Client: My target is a YhgA-like transposase from Peptostreptococcaceae: MDLTKIENLFNEEINFNELKQNTINYIKNLLENYKDTFLIECIDDLPEDMLFKDLDIEYNRTEIILNKDCKAKPSFRLVFKLINPITEDPLYIYEVEYNNSGEFSDEFLIDYYKSF

My starting nanobody is: QVQLVESGGGLVQAGGTLKLSCAASGSTSNIYRMAWYRQAPGKQRELVASINDKGRPFYADSVKGRFTISKDNAENTLYLRMNSLKPEDTAVYYCKANANINGYNPSYWGQGTQVTVSS

This is the structural model for those sequences.
């Protein structure tokens, strides 16, 4: 079994490099406009003098969700770290979910420590 | 698994008040955020209000000052109190819950409740 062959086919099918960059651009816009988004829920959790727009976005991994209950179609998520640019410590995991057709379907902001 | 059941929708005249409820059941201890979304015919589903596990809310600009989100943790029930309703608030309102289970981050949706605001 060679999962690299599966990875290559998946990345070609979704046009991975383009999708990743588009997703990063989406997250950048969300962080820049955080006051108008759900991110305002977490503003007091950031270090003093730090804003969401200051965070670095680092691609972490892709998760493919297969064999779902009730014959639901597959989906996948692009997973990123949101990183303090001064300390280089990750503060959050940001996940963007795409459905079986490659369309945006959901997103999640998770405290980095809860992701373990 | 988490099940979400919305209630409290209905027909109301402009300027009126409604209170929506979303009862959560099942494995609810891992829920860290709940939200109300709405979808009007022919439009995309949009976030209306949300609340995290610290009780901190977010409100869309279109509803600030008119809507109040709250959660009763003892009853595992999310509420949306909607005051000063406008015809533009007419939509199906959906409850959503975000959970974290050992790094798995599912979301759960209710089936929706209709709100209709007549002029």
């Amino acid at each position: 079994m060679d999962l690299t062959k599966i990875e290559n086919l998946f990345n070609e099918e979704i046009n991975f490099n383009e999708l990743k960059q588009n997703t990063i651009n989406y997250i950048k816009n969300l962080l820049e406009n955080y006051k108008d988004t759900f991110l305002i829920e977490c503003i007091d959790d950031l270090p003093e003098d730090m804003l969401f727009k200051d965070l670095d976005i680092e691609y972490n991994r892709t998760e493919i969700i297969l064999n779902k209950d009730c014959k639901a179609k597959p989906s996948f998520r692009l997973v990123f770290k949101l990183i303090n640019p001064i300390t280089e410590d990750p503060l959050y995991i940001y996940e963007v979910e795409y459905n079986n057709s490659g369309e945006f379907s959901d997103e999640f902001l998770i405290d980095y420590y809860k992701s373990f | 698994q988490v099940q979400l059941v919305e209630s409290g929708g209905g027909l109301v005249q402009a300027g009126g008040t409604l209170k929506l409820s979303c009862a959560a059941s099942g494995s609810t201890s891992n829920i860290y955020r709940m939200a109300w979304y709405r979808q009007a015919p022919g439009k995309q589903r949009e976030l209306v209000a949300s609340i995290n596990d610290k009780g901190r809310p977010f409100y869309a600009d279109s509803v600030k000052g008119r809507f109040t989100i709250s959660k009763d943790n003892a009853e595992n029930t999310l509420y949306l109190r909607m005051n000063s309703l406008k015809p533009e608030d007419t939509a199906v309102y959906y409850c959503k819950a975000n959970a974290n289970i050992n790094g798995y981050n599912p979301s759960y949706w209710g089936q929706g409740t209709q709100v209709t605001v007549s002029s």

How does it sit on the target?

Consultant: Every structure and binding verdict here comes from computation, with nothing measured. Numbering runs sequentially along each chain, without an antibody scheme.

The binder's Arg33, Ser50, Asn52, Arg56 and Phe58 gather around Glu41 in a helical part of the target, while binder Lys54 and Arg56 form salt bridges with target Asp45. CDR3, the third binding loop, meets the target's strands: binder Lys96 and Ser107 engage target Asp106, and binder Asn105 reaches target Arg77, Glu95 and Ile110.

Client: Would ordering p.Arg33Leu give me a better binder than I have now?

Consultant: No, a far worse one is predicted. In CDR1, Arg33 lies against target Phe38 and forms a salt bridge with target Glu41. Leucine cannot supply that charge, a likely cause, though the candidate has no reliable pose to inspect.

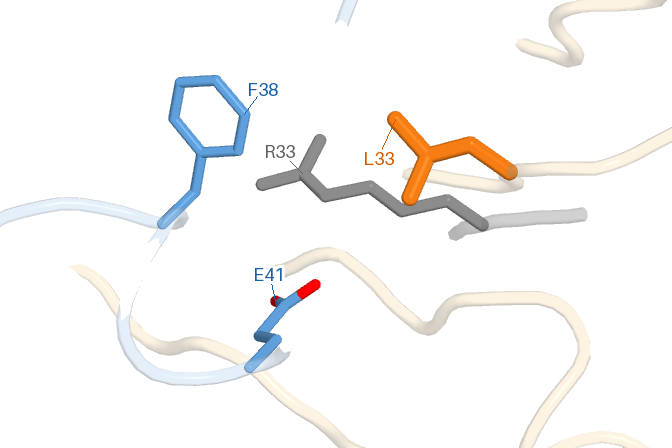
The p.Arg33Leu swap beside target Phe38 and Glu41, with the old side chain gray, the new one orange and target residues blue. The close-ups each come from a single predicted structure, whose polar contacts are dashed; the text goes by what most predictions agree on, which may be fewer bonds.

Client: Does p.Tyr32Leu + p.Phe58Tyr give better affinity than the template, my best design so far?

Consultant: No, much poorer predicted affinity. Binder Tyr32 grazes target Phe108, Leu109, Ile110 and Lys114, while Phe58 in CDR2 rests against target Asp36, Thr37, Phe38, Ile40 and Glu41. Losing one ring or adding a hydroxyl to the other could spoil the fit, but the effects cannot be separated.

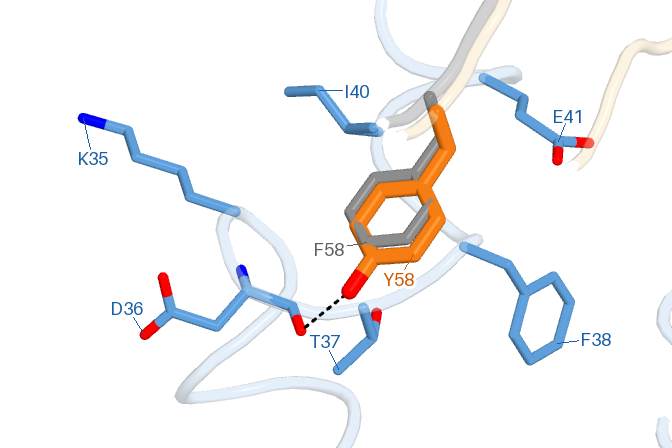
The p.Phe58Tyr swap with target Asp36, Thr37, Phe38, Ile40 and Glu41.

Client: Is it a worse binder after p.Tyr32Phe + p.Lys54Ala?

Consultant: Yes, it is expected to bind far worse, and its placement is uncertain. Alanine removes the CDR2 charge that pairs with target Asp45, and phenylalanine removes a CDR1 hydroxyl. This candidate alone cannot tell us which matters.

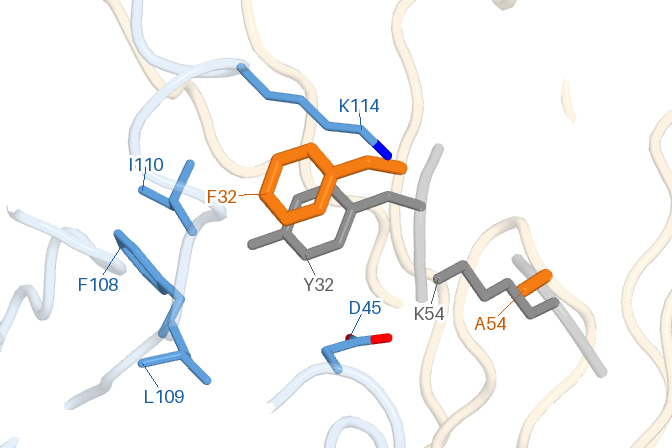
The p.Tyr32Phe + p.Lys54Ala swaps with target Asp45, Phe108, Ile110 and Lys114.

Client: Is binding enhanced by p.Tyr32Phe alone?

Consultant: No, predicted binding is greatly diminished, so the previous loss need not involve binder Lys54. The hydroxyl of binder Tyr32 appears important, although its light contacts do not explain why.

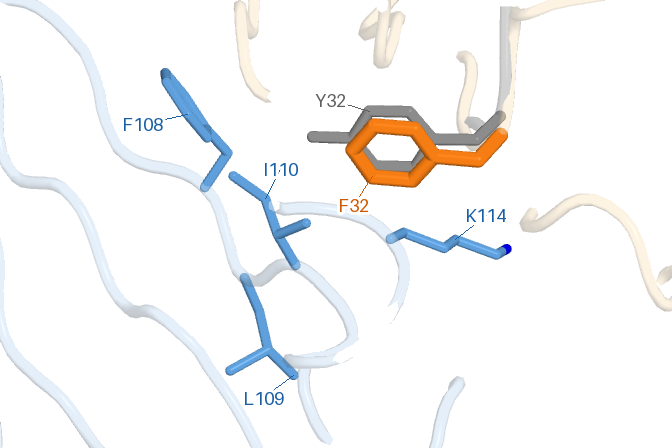
The p.Tyr32Phe swap near target Phe108, Leu109, Ile110 and Lys114.

Client: Say what p.Asn102Gln + p.Asn105Leu does to the interaction.

Consultant: It tightens the modelled interaction, and this candidate becomes the template. In CDR3, Leu105 keeps the backbone hydrogen bond to target Arg77 and the contact with Ile110, trading a hydrogen bond to target Glu95 for packing against Glu95 and Phe108. Binder position 102, previously without a steady partner, now brushes target Ser115 and Phe116.

Elsewhere, binder Tyr32 settles against target Ile110, binder Asp53 loses its salt bridge to target Lys114, and binder Ser107 leaves target Phe108. Leucine plausibly suits this hydrophobic strand surface, but neither swap can take sole credit.

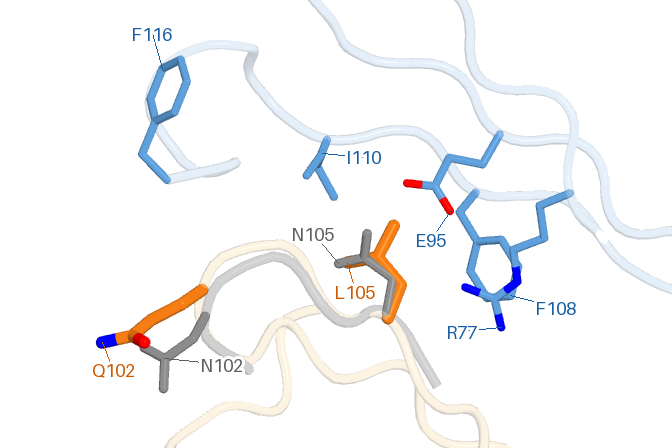
The p.Asn102Gln + p.Asn105Leu swaps with target Arg77, Glu95, Phe108, Ile110 and Phe116.

Client: Rate p.Ser50Asn as positive, negative, or null for affinity.

Consultant: Strongly negative, by prediction. Ser50 in CDR2 hydrogen-bonds to target Glu41. Asparagine can also donate such a bond, but may be too large for this crowded spot. No dependable pose is available to confirm that.

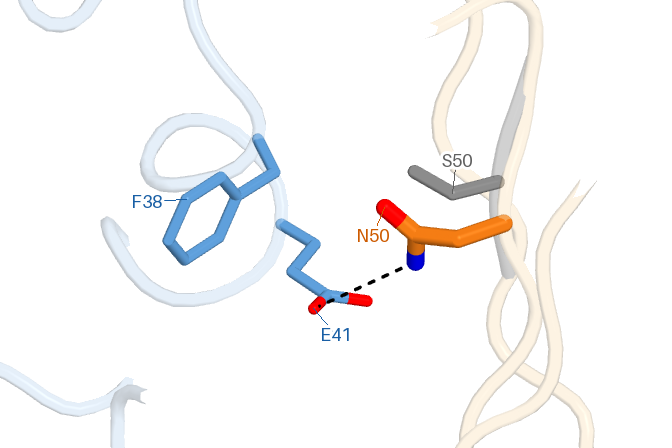
The p.Ser50Asn swap beside target Phe38 and Glu41.

Client: Would ordering p.Asp53Gln give me a better binder?

Consultant: No, the prediction is a far worse binder. Asp53 in CDR2 has no stable target contact in the template, so contacts do not explain this. It might support the loop's shape.

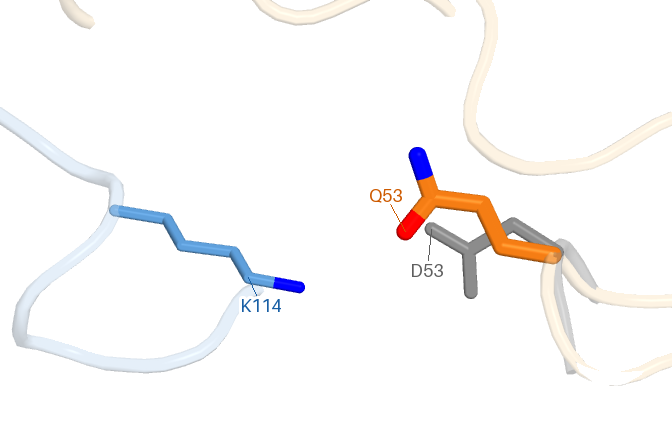
The p.Asp53Gln swap near target Lys114, overlaid on the template's pose.

Client: Does p.Leu105Tyr give better affinity than the template has?

Consultant: No, much poorer computed affinity. Tyrosine retains the backbone bond to target Arg77 and contacts with Glu95 and Ile110, but exchanges target Phe108 for Ser115. Packing also disappears between binder Tyr32 and target Ile110, and between binder Arg33 and target Glu41. The larger ring may unsettle the wider interface.

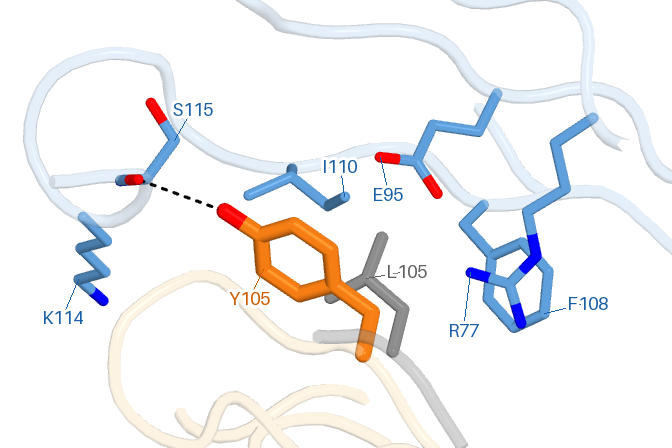
The p.Leu105Tyr swap among target Arg77, Glu95, Phe108, Ile110 and Ser115.

Client: Is it a worse binder after p.Lys96Arg?

Consultant: Yes, it is predicted to bind far worse. Lys96 in CDR3 forms a salt bridge with target Asp106. Arginine keeps the charge yet yields no convincing pose, suggesting that lysine's size and reach matter too.

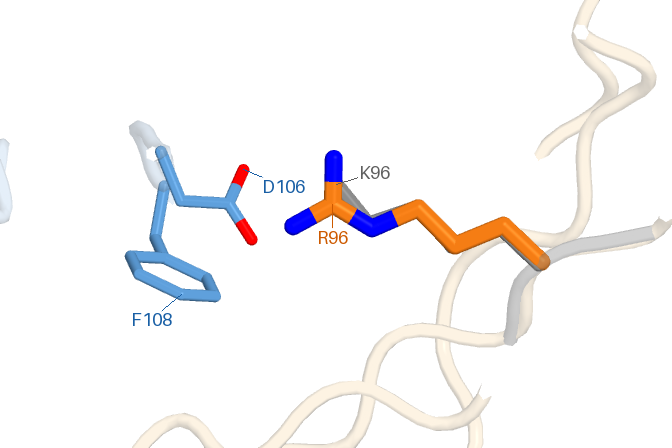
The p.Lys96Arg swap near target Asp106 and Phe108, overlaid on the template's pose.

Client: Is binding enhanced by p.Gly103Gln?

Consultant: No, modelled binding is sharply diminished. Gly103 in CDR3 only skims target Glu95, Lys114 and Ser115. Glutamine hydrogen-bonds to the backbone of target Ser115 and lies against Ser115 and Phe116. Those added contacts do not explain a loss; perhaps the loop needs glycine's backbone freedom.

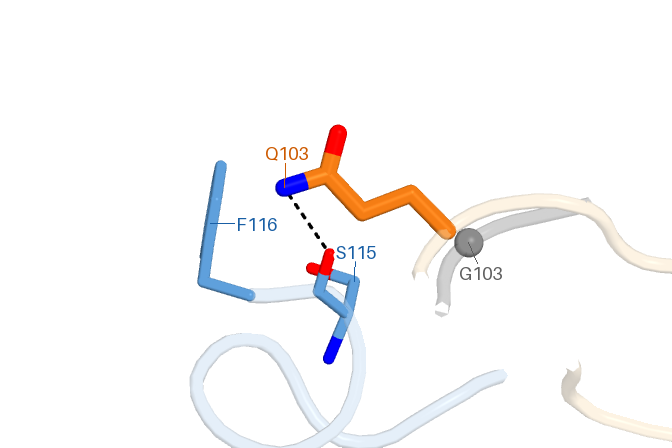
The p.Gly103Gln swap beside target Ser115 and Phe116.

Client: Say what p.Leu105Lys does to the interaction.

Consultant: It greatly loosens the predicted interaction, leaving no trustworthy pose. Binder Leu105 covers target Phe108 and Ile110. Burying a charge there is probably costly, and although target Glu95 could attract lysine, target Arg77 could repel it.

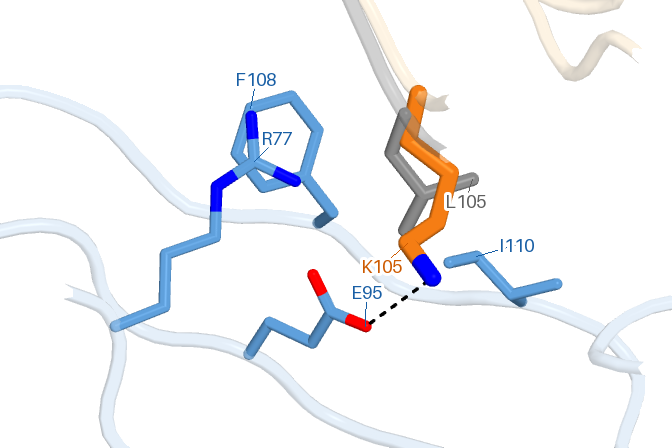
The p.Leu105Lys swap among target Arg77, Glu95, Phe108 and Ile110.

Client: How would you rate p.Arg33Tyr for affinity?

Consultant: Strongly negative, as computed. A ring could in principle lie against target Phe38, but it cannot replace the salt bridge from binder Arg33 to target Glu41. As with leucine here, no clear pose emerges.

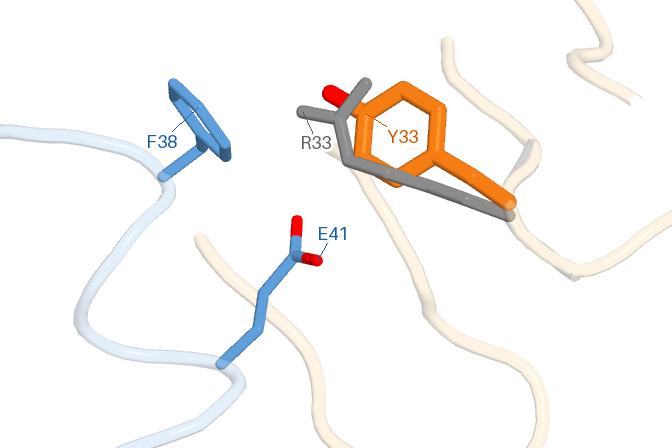
The p.Arg33Tyr swap near target Phe38 and Glu41, overlaid on the template's pose.

Client: Would ordering p.Tyr32Leu + p.Arg56Lys give me a better binder?

Consultant: No, a far worse one is expected. In the template, binder Tyr32 rests on target Ile110, and Arg56 in CDR2 on target Glu41. The swaps preserve hydrophobicity and charge respectively but alter shape, and either could be responsible.

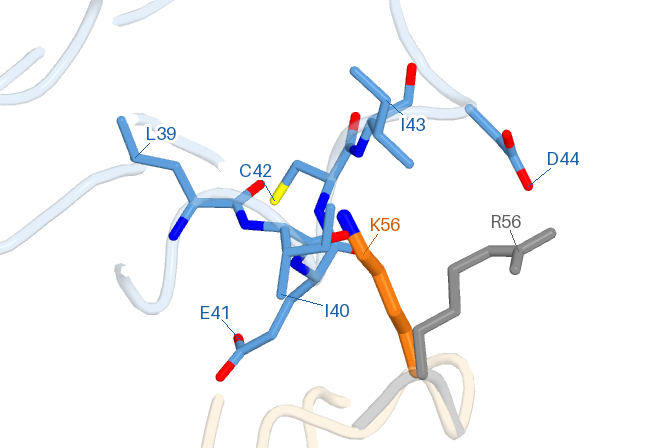
The p.Arg56Lys swap near target Glu41 and Asp44, overlaid on the template's pose.

Client: Does p.Phe58Ser + p.Asn98Met give better affinity?

Consultant: No, much poorer predicted affinity, with no settled pose. Serine is probably too small to replace binder Phe58 across the target patch around Phe38. However, Asn98 in CDR3, which lightly touches target Phe108, changes too and may contribute.

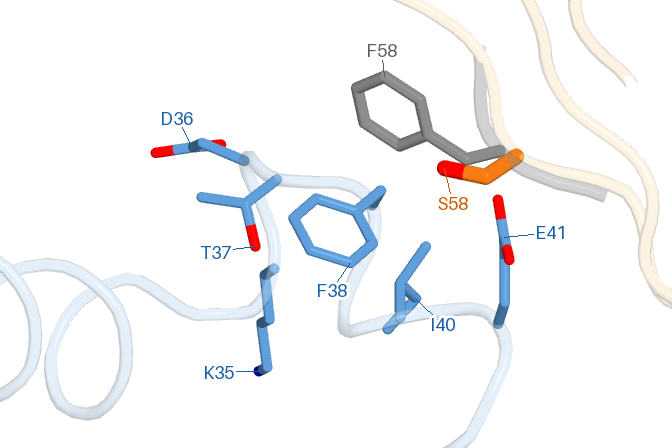
The p.Phe58Ser swap near target Asp36, Thr37, Phe38, Ile40 and Glu41, overlaid on the template's pose.

Client: Is it a worse binder after p.Tyr32Arg + p.Arg56Leu?

Consultant: Yes, far worse in the model. The first swap puts a charge where tyrosine meets hydrophobic target Ile110, and the second removes a positive charge beside target Glu41. Both seem poorly matched, but neither is isolated.

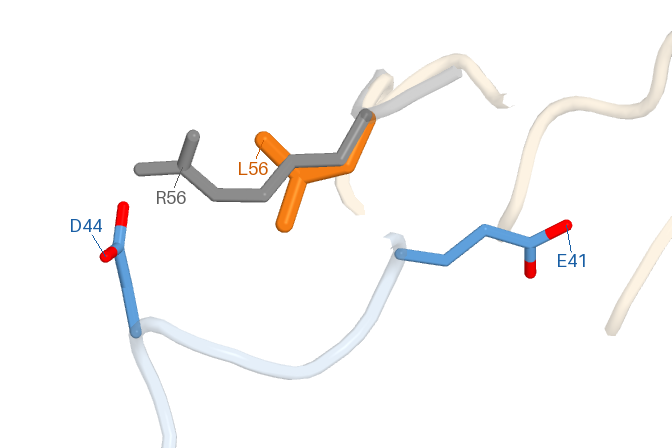
The p.Arg56Leu swap near target Glu41 and Asp44, overlaid on the template's pose.

Client: Is binding enhanced by p.Gly103Thr?

Consultant: No, predicted binding is diminished, though less than with glutamine. Threonine keeps only a faint touch on target Ser115, losing those on Glu95 and Lys114. Both replacements fit the idea that this CDR3 position needs to be small or flexible.

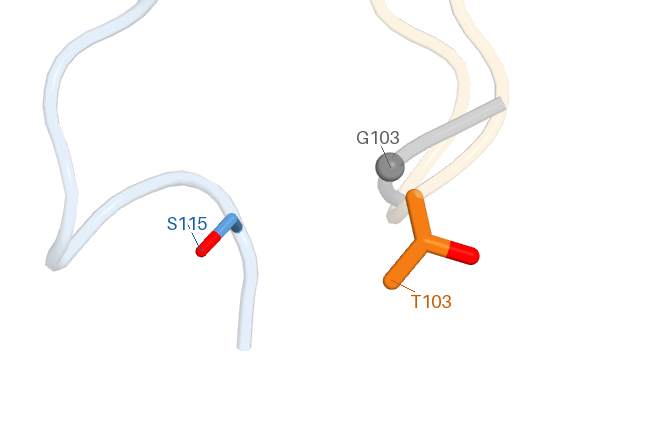
The p.Gly103Thr swap beside target Ser115.

Client: Say what p.Arg56Lys + p.Leu105Lys does to the interaction.

Consultant: It loosens the computed interaction severely. Lysine at binder position 105, by target Phe108 and Ile110, already does that alone. We therefore learn little about changing binder Arg56 where it meets target Glu41.

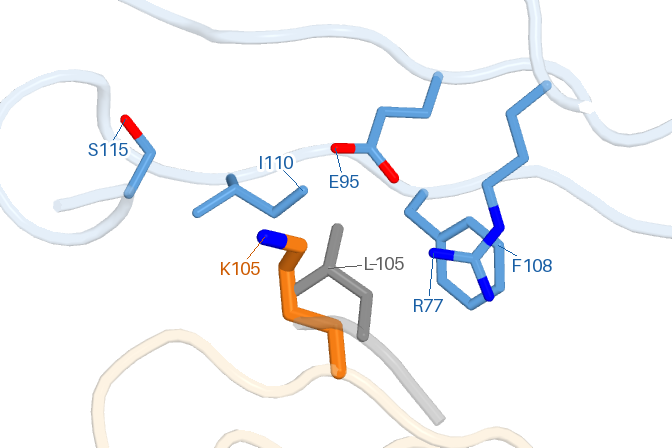
The p.Leu105Lys swap with target Arg77, Glu95, Phe108, Ile110 and Ser115.

Client: Rate p.Arg33His + p.Leu105Glu for affinity.

Consultant: Strongly negative, the prediction says, and the pose is unresolved. Histidine is shorter than arginine and mostly neutral, so it is unlikely to keep the salt bridge to target Glu41. Glutamate brings charge to the target's hydrophobic patch, beside its like-charged Glu95. Either could account for the loss.

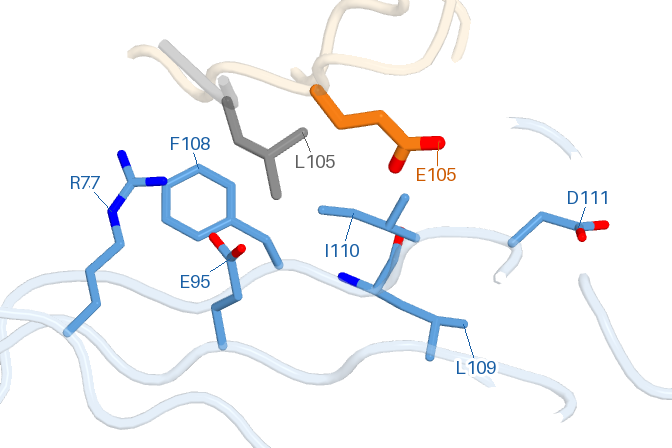
The p.Leu105Glu swap among target Arg77, Glu95, Phe108 and Ile110.

Client: Would ordering p.Pro106Glu give me a better binder?

Consultant: Yes, a better binder is predicted, and it becomes the template. Pro106 in CDR3 has no lasting target contact, whereas glutamate forms a salt bridge with target Arg77, which the backbone of binder Leu105 already holds. That pairing probably explains the gain, though removing proline may also relax the loop.

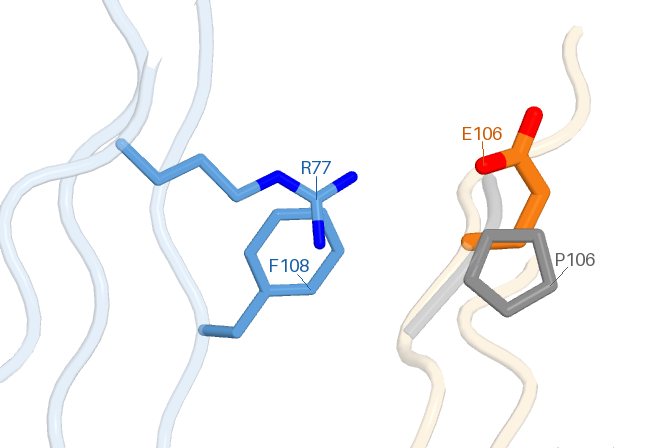
The p.Pro106Glu swap beside target Arg77 and Phe108.

Client: Which design comes out best overall?

Consultant: The one carrying p.Asn102Gln + p.Asn105Leu + p.Pro106Glu: QVQLVESGGGLVQAGGTLKLSCAASGSTSNIYRMAWYRQAPGKQRELVASINDKGRPFYADSVKGRFTISKDNAENTLYLRMNSLKPEDTAVYYCKANANIQGYLESYWGQGTQVTVSS

It is predicted to bind far better than the start, with moderate confidence in the modelled interface.

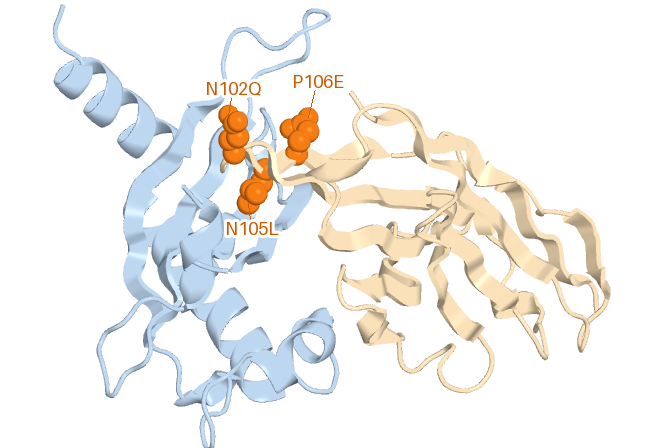
The final complex, with the target pale blue, the binder pale orange and the side chains from p.Asn102Gln + p.Asn105Leu + p.Pro106Glu as orange spheres.

Client: So what does this target want from a binder?

Consultant: At the target's acidic helical patch, the predictions favor positive charges and hydrogen bonds. Binder Arg33, Ser50 and Asn52 hold target Glu41, binder Lys54 pairs with target Asp45, and binder Arg56 bridges to target Asp44 and Asp45. Binder Phe58 adds broad aromatic packing alongside, although no swap isolates positions 52, 54, 56 or 58.

On the strands, they favor binder Leu105 over target Phe108 and Ile110, with binder Tyr32 beside it. Complementary charges flank that patch: binder Lys96 for target Asp106, and binder Glu106 for target Arg77.

In the binder, they argue against charge or a bulky ring at 105, replacing Arg33 or Asp53, and enlarging Ser50 or Gly103. Even conservative swaps, such as phenylalanine at 32 or arginine at 96, carry a large predicted cost.